Designing a nanobody against a DUF4258 domain-containing protein

The target is a bacterial DUF4258 domain-containing protein: MEGTKYFRDMLEERGINPSWVERAITTPEKVEDHDDGTRHFLRRIEEHENRWLRVVVNMRSQPNKAVTAFFDRRMRDKK

The starting nanobody, numbered sequentially along its chain: EVQLVESGGGLVQAGGSLRLSCVASGIITDNNPLAWYRQPPGNERDWVATIYLSIEIYADSVKGRFTVSRDNAKNTLYLQMNSLEPEDTATYYCWDRTRNIWGQGTLVTVSS

Here is the predicted structure of the unmutated complex.
Amino acid sequence: MEGTKYFRDMLEERGINPSWVERAITTPEKVEDHDDGTRHFLRRIEEHENRWLRVVVNMRSQPNKAVTAFFDRRMRDKK
Amino acid sequence: EVQLVESGGGLVQAGGSLRLSCVASGIITDNNPLAWYRQPPGNERDWVATIYLSIEIYADSVKGRFTVSRDNAKNTLYLQMNSLEPEDTATYYCWDRTRNIWGQGTLVTVSS
Repeated sequence: MEGTKYFRDMLEERGINPSWVERAITTPEKVEDHDDGTRHFLRRIEEHENRWLRVVVNMRSQPNKAVTAFFDRRMRDKK
Repeated sequence: EVQLVESGGGLVQAGGSLRLSCVASGIITDNNPLAWYRQPPGNERDWVATIYLSIEIYADSVKGRFTVSRDNAKNTLYLQMNSLEPEDTATYYCWDRTRNIWGQGTLVTVSS
């Protein structure tokens, strides 16, 4: 689980609650498969002004690794 | 119907370690989000850790001290708990989010 410490440190640095990441990957509102072999899990976070959280996972690696997470300002916050 | 059975709880002194196991009676895969929750005495059930796809996510209260893992060949979810504190005293439950099933829990008591 070598990448797990790096990812956790990134969440802390960015002020992203781990429970938000857990919610996004287990209960996403949108899922995107990208040509670079990543899967993006997107979910609005009610506690954070309904902003869109994007969690990026490398689906080609064994084991799969979370790459990054951030609030994506390019997403609309309206339904 | 799949059942989850936790084990490994007990009494431990502060600073000690325990390893919890949760054995599923059916097949689990990386696509099954599996979680540990805990319920301290007289309190609500709190999220502890989740493993999904090989991603481990921890509540802030346990990061750096607890490690979640799974062995799909044994249909088993683990929680390694190190540097235990009295605040970790709780009944620990495993949860299979896909099937929405819970184990019956295993009690962990951390004495000072």

All structures and binding effects described here come from computational prediction, not from laboratory measurement.

What happens when the starting nanobody, our initial reference, takes T50N in CDR2 and R97Q in CDR3?

Prediction: The pair is expected to hurt badly. In the reference, binder Thr50 hydrogen-bonds to target Glu22, while binder Arg97 rests on target Thr26 and hydrogen-bonds to Thr27. The variant cannot be placed reliably on the target. Its amide side chains may not reproduce those bonds, but either mutation could be responsible.

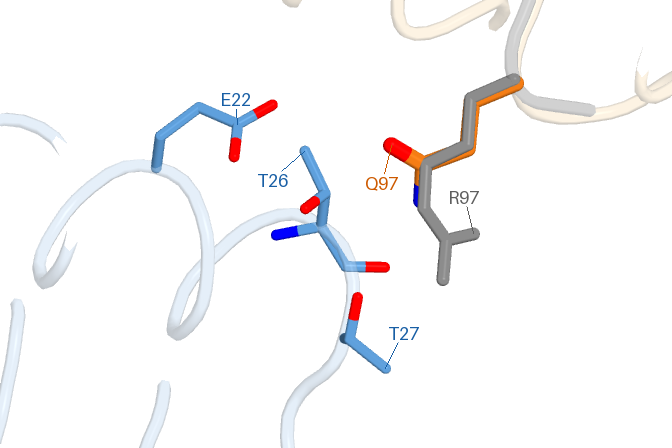
R97Q overlaid on the reference pose near target Glu22, Thr26 and Thr27, with the old side chain gray, the new one orange and target residues blue. Throughout, dashed lines are the polar contacts of just the one model drawn; only those that persist from model to model count as bonds in the text.

How do L53I and S54D, neighbors in CDR2, fare together?

Prediction: The variant is a poorer predicted binder. Binder Leu53 only grazes target Phe41 and Asn64, and binder Ser54 sits against target Pro63 and Asn64. With a differently branched side chain and a new charge beside this target loop, the binding position becomes uncertain.

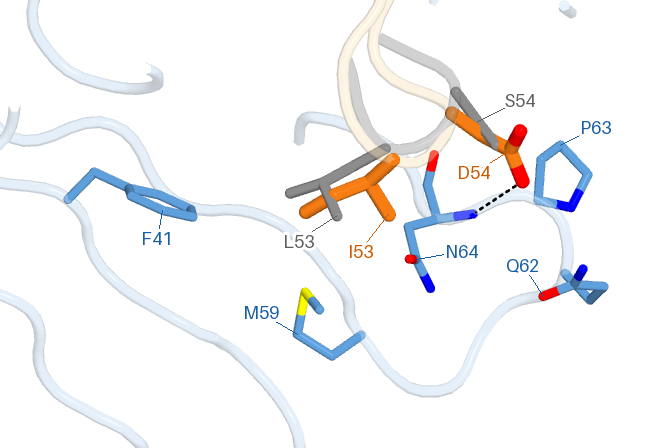
L53I and S54D with target Phe41, Met59, Pro63 and Asn64.

What does L53I do alone?

Prediction: Predicted affinity falls, and again no dependable pose emerges. This mutation could therefore account for the previous drop without Asp54. Isoleucine branches closer to the backbone than leucine, which might strain CDR2 in this sequence, though leucine's faint contacts offer little explanation.

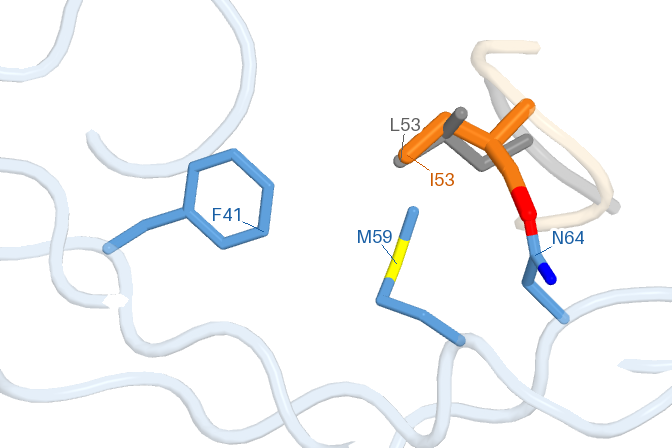
L53I with target Phe41, Met59 and Asn64.

What about P33H, in CDR1?

Prediction: It underperforms in silico by a wide margin. Binder Pro33 lies against Thr26 on a target helix, and the histidine variant has no well-defined place on the target. Proline is compact and restricts the backbone, so a larger, polar ring may both crowd the contact and loosen the loop.

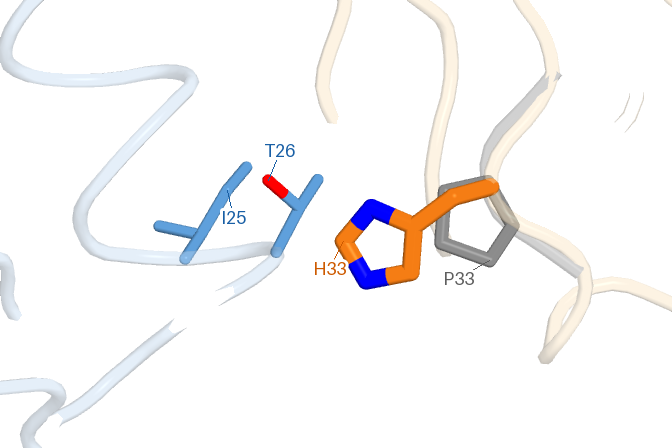
P33H overlaid on the reference pose beside target Ile25 and Thr26.

How does L53D, an acidic residue in CDR2, compare with the reference?

Prediction: It is a much poorer predicted binder, with no trustworthy pose. Leucine's light touch on target Phe41 and Asn64 may understate how much this position matters. A carboxylate is probably costly to shield from water beside a phenyl ring.

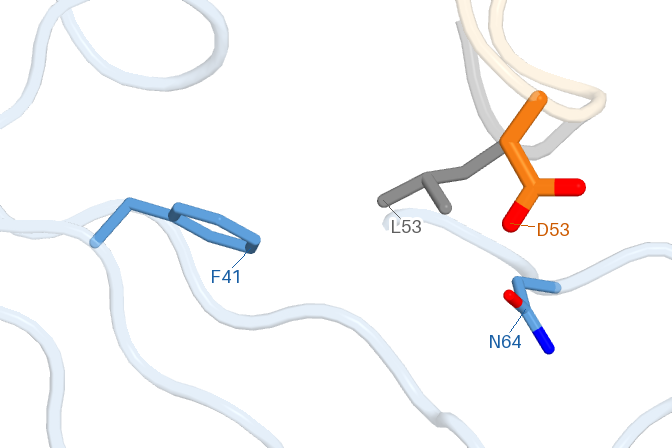
L53D with target Phe41 and Asn64.

What follows from combining Y52N and Y58P in CDR2?

Prediction: Predicted affinity falls steeply. Binder Tyr52 covers target Ile25 and Thr26, whereas binder Tyr58 just brushes target Pro18. The variant's orientation is unresolved. Asparagine offers far less packing surface and proline could distort the backbone, but their effects cannot be separated here.

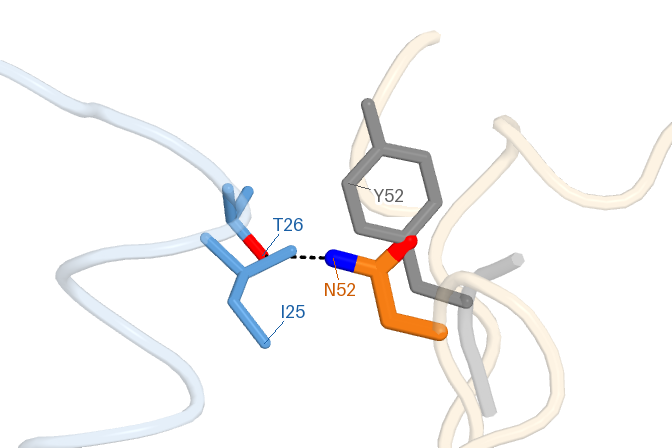
Y52N with target Ile25 and Thr26.

What if S54D in CDR2 is paired with R97P in CDR3?

Prediction: This combination is expected to hurt considerably, and it leaves the complex poorly defined. Proline cannot donate the hydrogen bond that binder Arg97 makes to target Thr27. Aspartate, meanwhile, adds bulk and charge where binder Ser54 meets target Pro63 and Asn64. Either could disrupt the fit.

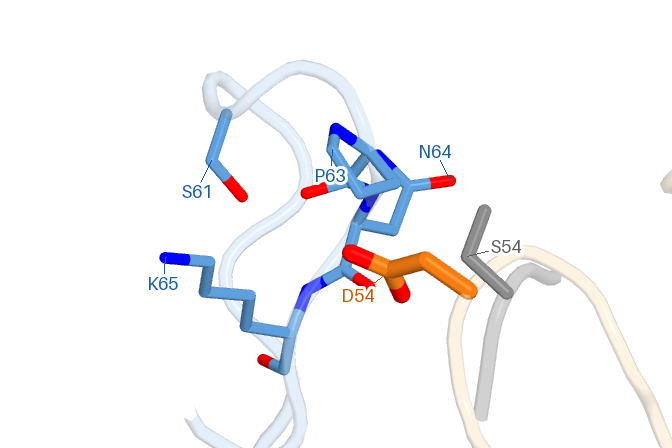
S54D overlaid on the reference pose near target Ser61, Pro63, Asn64 and Lys65.

How does the nanobody respond to L53R and E56L, both in CDR2?

Prediction: The variant heavily underperforms in silico and finds no convincing pose. Binder Glu56 has no stable target contact to lose, while arginine brings a long, charged side chain near target Phe41. That would fit the result with aspartate at 53, although Leu56 may also contribute.

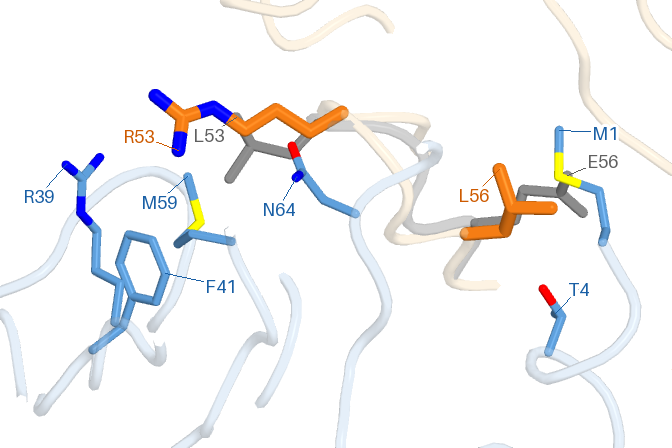
L53R and E56L overlaid on the reference pose, with target Thr4, Arg39, Phe41 and Asn64.

What is the effect of the single CDR2 mutation Y52M?

Prediction: Predicted affinity drops sharply, and the nanobody's placement becomes unreliable. Methionine is hydrophobic but flexible, and it lacks the flat face that binder Tyr52 lays over target Ile25 and Thr26. Hydrophobicity alone appears insufficient at this spot.

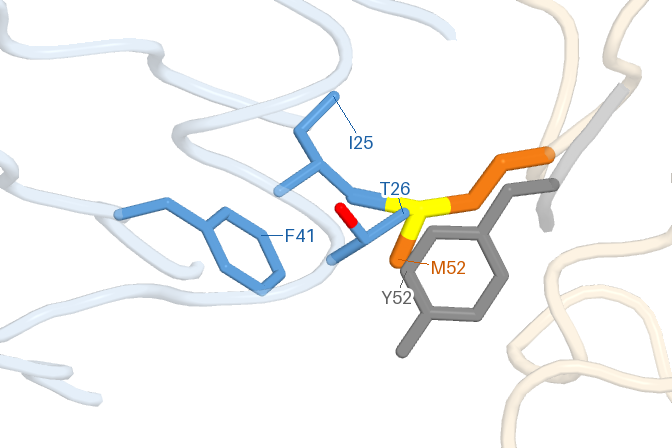
Y52M with target Ile25, Thr26 and Phe41.

What happens with E56D, a shorter acid in CDR2?

Prediction: Predicted binding is essentially unchanged. Binder Asp56 touches and hydrogen-bonds to target Thr4, where glutamate had no lasting partner. The new bond may merely replace one with water, and the reference keeps Glu56.

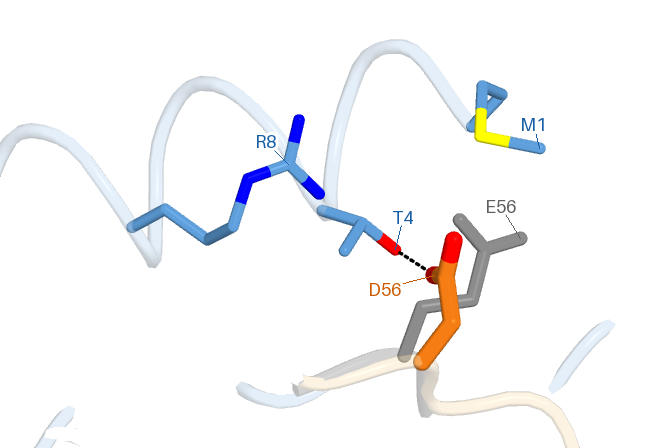
E56D with target Met1, Thr4 and Arg8.

How do Y52F and L53Q work as a pair in CDR2?

Prediction: They make a far poorer predicted binder, whose pose is uncertain. Phenylalanine keeps the ring that meets target Ile25 and Thr26 but drops the hydroxyl, and glutamine puts a polar group near target Phe41. Since both change at once, this does not show that the hydroxyl is needed.

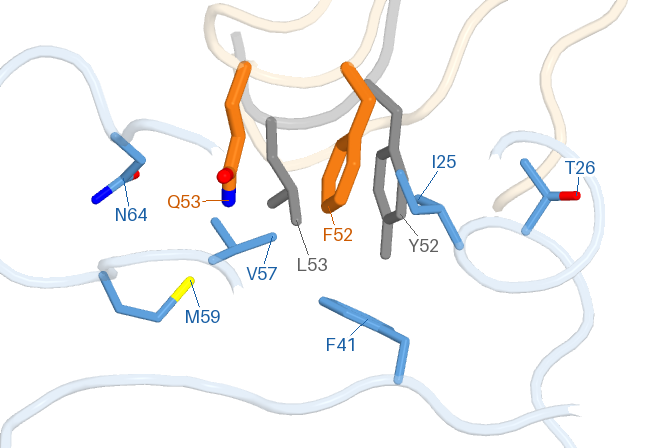
Y52F and L53Q with target Ile25, Thr26, Phe41 and Asn64.

What comes of S54G, which removes a CDR2 side chain?

Prediction: The variant outperforms in silico and becomes the reference. Binder Gly54 only skims target Pro63 and Asn64, where serine sat snugly, and binder Ile55 loses contact with target Ile25. Reduced packing does not explain a gain. Glycine may instead allow a backbone turn that lets CDR2 settle with less strain.

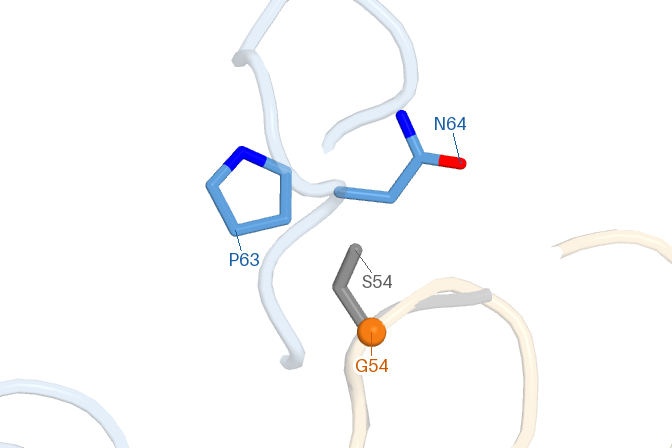
S54G with target Pro63 and Asn64.

Building on Gly54, what do N32I in CDR1 and R97K in CDR3 do?

Prediction: Predicted affinity rises, and both mutations join the reference. Neither asparagine nor isoleucine at binder position 32 engages the target consistently. In the Gly54 design, binder Arg97 forms a salt bridge with target Glu22 and both touches and hydrogen-bonds to Thr26, and lysine preserves all of this. Elsewhere, the backbone of binder Leu53 gains a hydrogen bond to target Asn64. That suggests a subtle reseating of CDR2, which cannot be credited to either mutation alone.

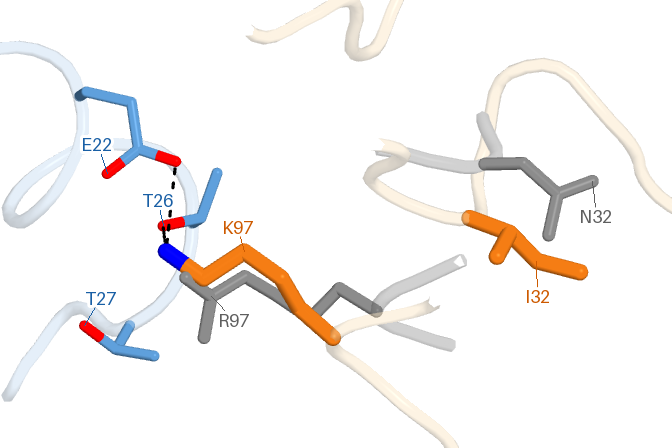
N32I and R97K, with target Glu22, Thr26 and Thr27.

How does Y52H, a different ring in CDR2, perform?

Prediction: It is expected to hurt, and Tyr52 stays. Binder His52 still contacts target Ile25 and Thr26 and adds a hydrogen bond to the Ile25 backbone, while binder Ile55 regains its contact with Ile25. However, the bond from the binder's Leu53 backbone to target Asn64 disappears. The smaller ring may shift CDR2, trading a useful interaction for less valuable ones.

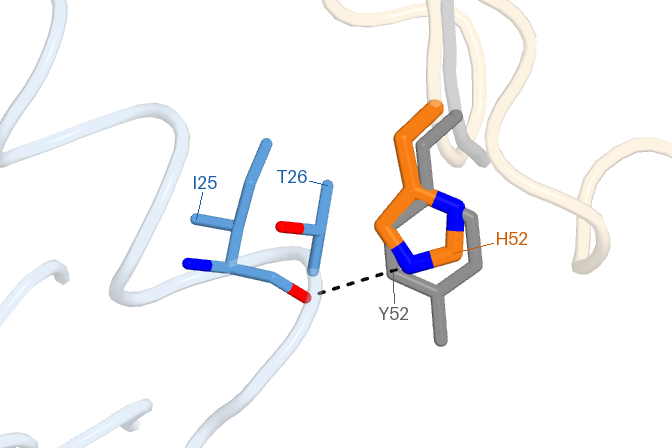
Y52H with target Ile25 and Thr26.

What happens when L53I returns, this time with Y58D in CDR2?

Prediction: The variant is a better predicted binder and takes over as the reference. Binder Ile53 keeps what leucine has by this stage: packing against target Phe41 and a backbone hydrogen bond to Asn64. Where binder Tyr58 only grazed target Pro18, Asp58 engages target Arg8 through a salt bridge and a backbone hydrogen bond. Binder Asp60 also pairs with Arg8, binder Lys63 leans against it, and binder Ile55 reaches target Lys65.

The acids around Arg8 are a plausible source of the gain, but Y58D is never tested alone. L53I lowered predicted affinity in the starting sequence, so it is either better tolerated now, perhaps because of Gly54, or outweighed by its partner.

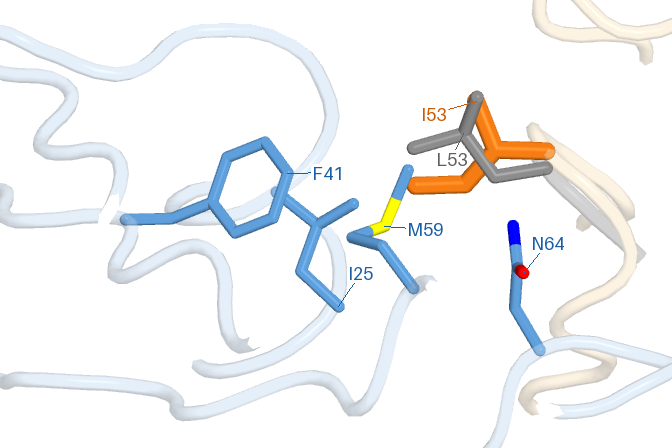
L53I with target Ile25, Phe41, Met59 and Asn64.

What does the updated reference make of P33H in CDR1 plus T50A in CDR2?

Prediction: Predicted affinity falls a long way, and no reliable pose remains. Alanine lacks the hydroxyl that binder Thr50 offers target Glu22, and histidine again replaces the proline facing target Thr26. P33H alone caused a large drop earlier, so the cost of T50A is unknown.

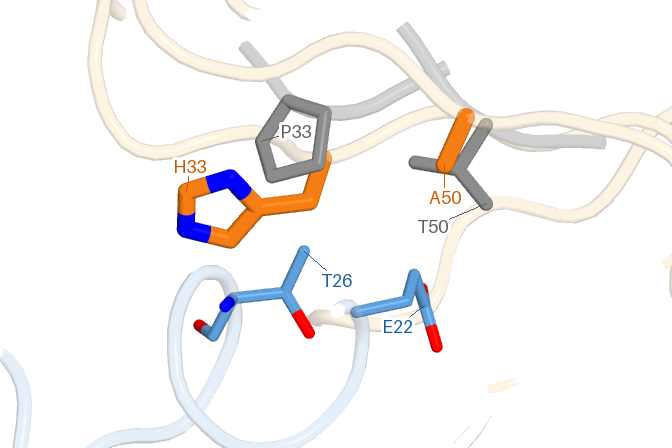
P33H and T50A with target Glu22 and Thr26.

What about I53W, which puts a large aromatic side chain in CDR2?

Prediction: It strongly underperforms in silico and is not kept. Binder Trp53 rests on target Met59 and Asn64, giving up isoleucine's contact with Phe41 and its backbone bond to Asn64. Binder Ile55 also separates from target Asn64 and Lys65, though binder Lys97 gains packing on target Thr26. The indole seems too bulky for the space and probably displaces the loop.

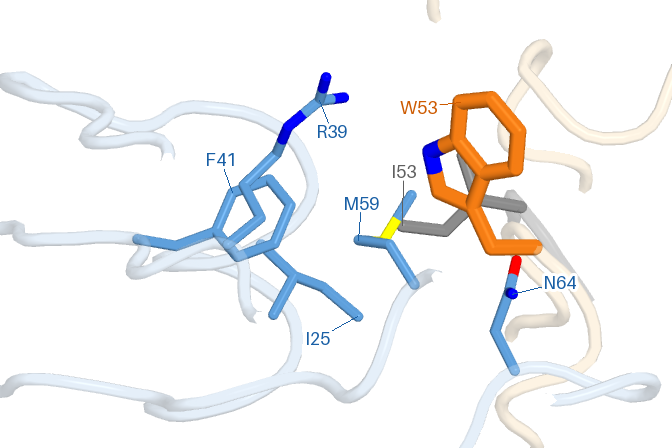
I53W with target Ile25, Phe41, Met59 and Asn64.

The best design overall carries N32I, L53I, S54G, Y58D and R97K. It is a far better predicted binder than the starting nanobody, and its modelled interface is well defined.

Its sequence is: EVQLVESGGGLVQAGGSLRLSCVASGIITDNIPLAWYRQPPGNERDWVATIYIGIEIDADSVKGRFTVSRDNAKNTLYLQMNSLEPEDTATYYCWDKTRNIWGQGTLVTVSS

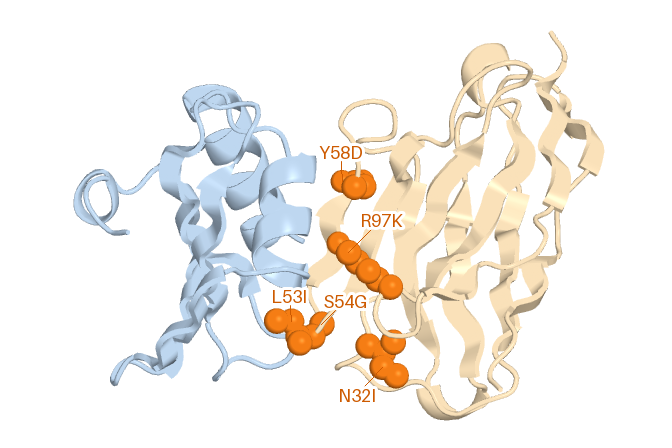
The final complex, with the target pale blue, the binder pale orange and side chains that differ from the start as orange spheres.

The predictions favor a nonpolar core supplied mainly by CDR2. Binder Tyr52 covers target Ile25 and Thr26, with compact Pro33 also against Thr26. Binder Ile55 contacts target Ile25, Val57 and the stretch from Asn64 to Ala66. Binder Ile57 and framework Trp47 lie along the target helix containing Pro18 and Glu22. These last three binder residues are never mutated, so their importance is inferred from contacts alone.

Near target Phe41 and Asn64, the favored combination is a medium-sized aliphatic residue at binder position 53 followed by glycine, with the backbone at 53 bonded to Asn64. Polar partners complete the interface: binder Thr50 for target Glu22, binder Lys97 for target Thr26, and binder Asp58 and Asp60 for target Arg8. Binder Lys63 forms a salt bridge with target Glu12, although it also sits near the like charge of Arg8.

On the binder, the predictions argue against histidine at 33, methionine or histidine at 52, and aspartate or tryptophan at 53. Variants that lose Thr50, the positive charge at 97, or put aspartate at 54 also fare poorly, though always alongside another mutation. An added hydrogen bond is not enough by itself to raise predicted affinity, and how CDR2 sits as a whole appears to matter more.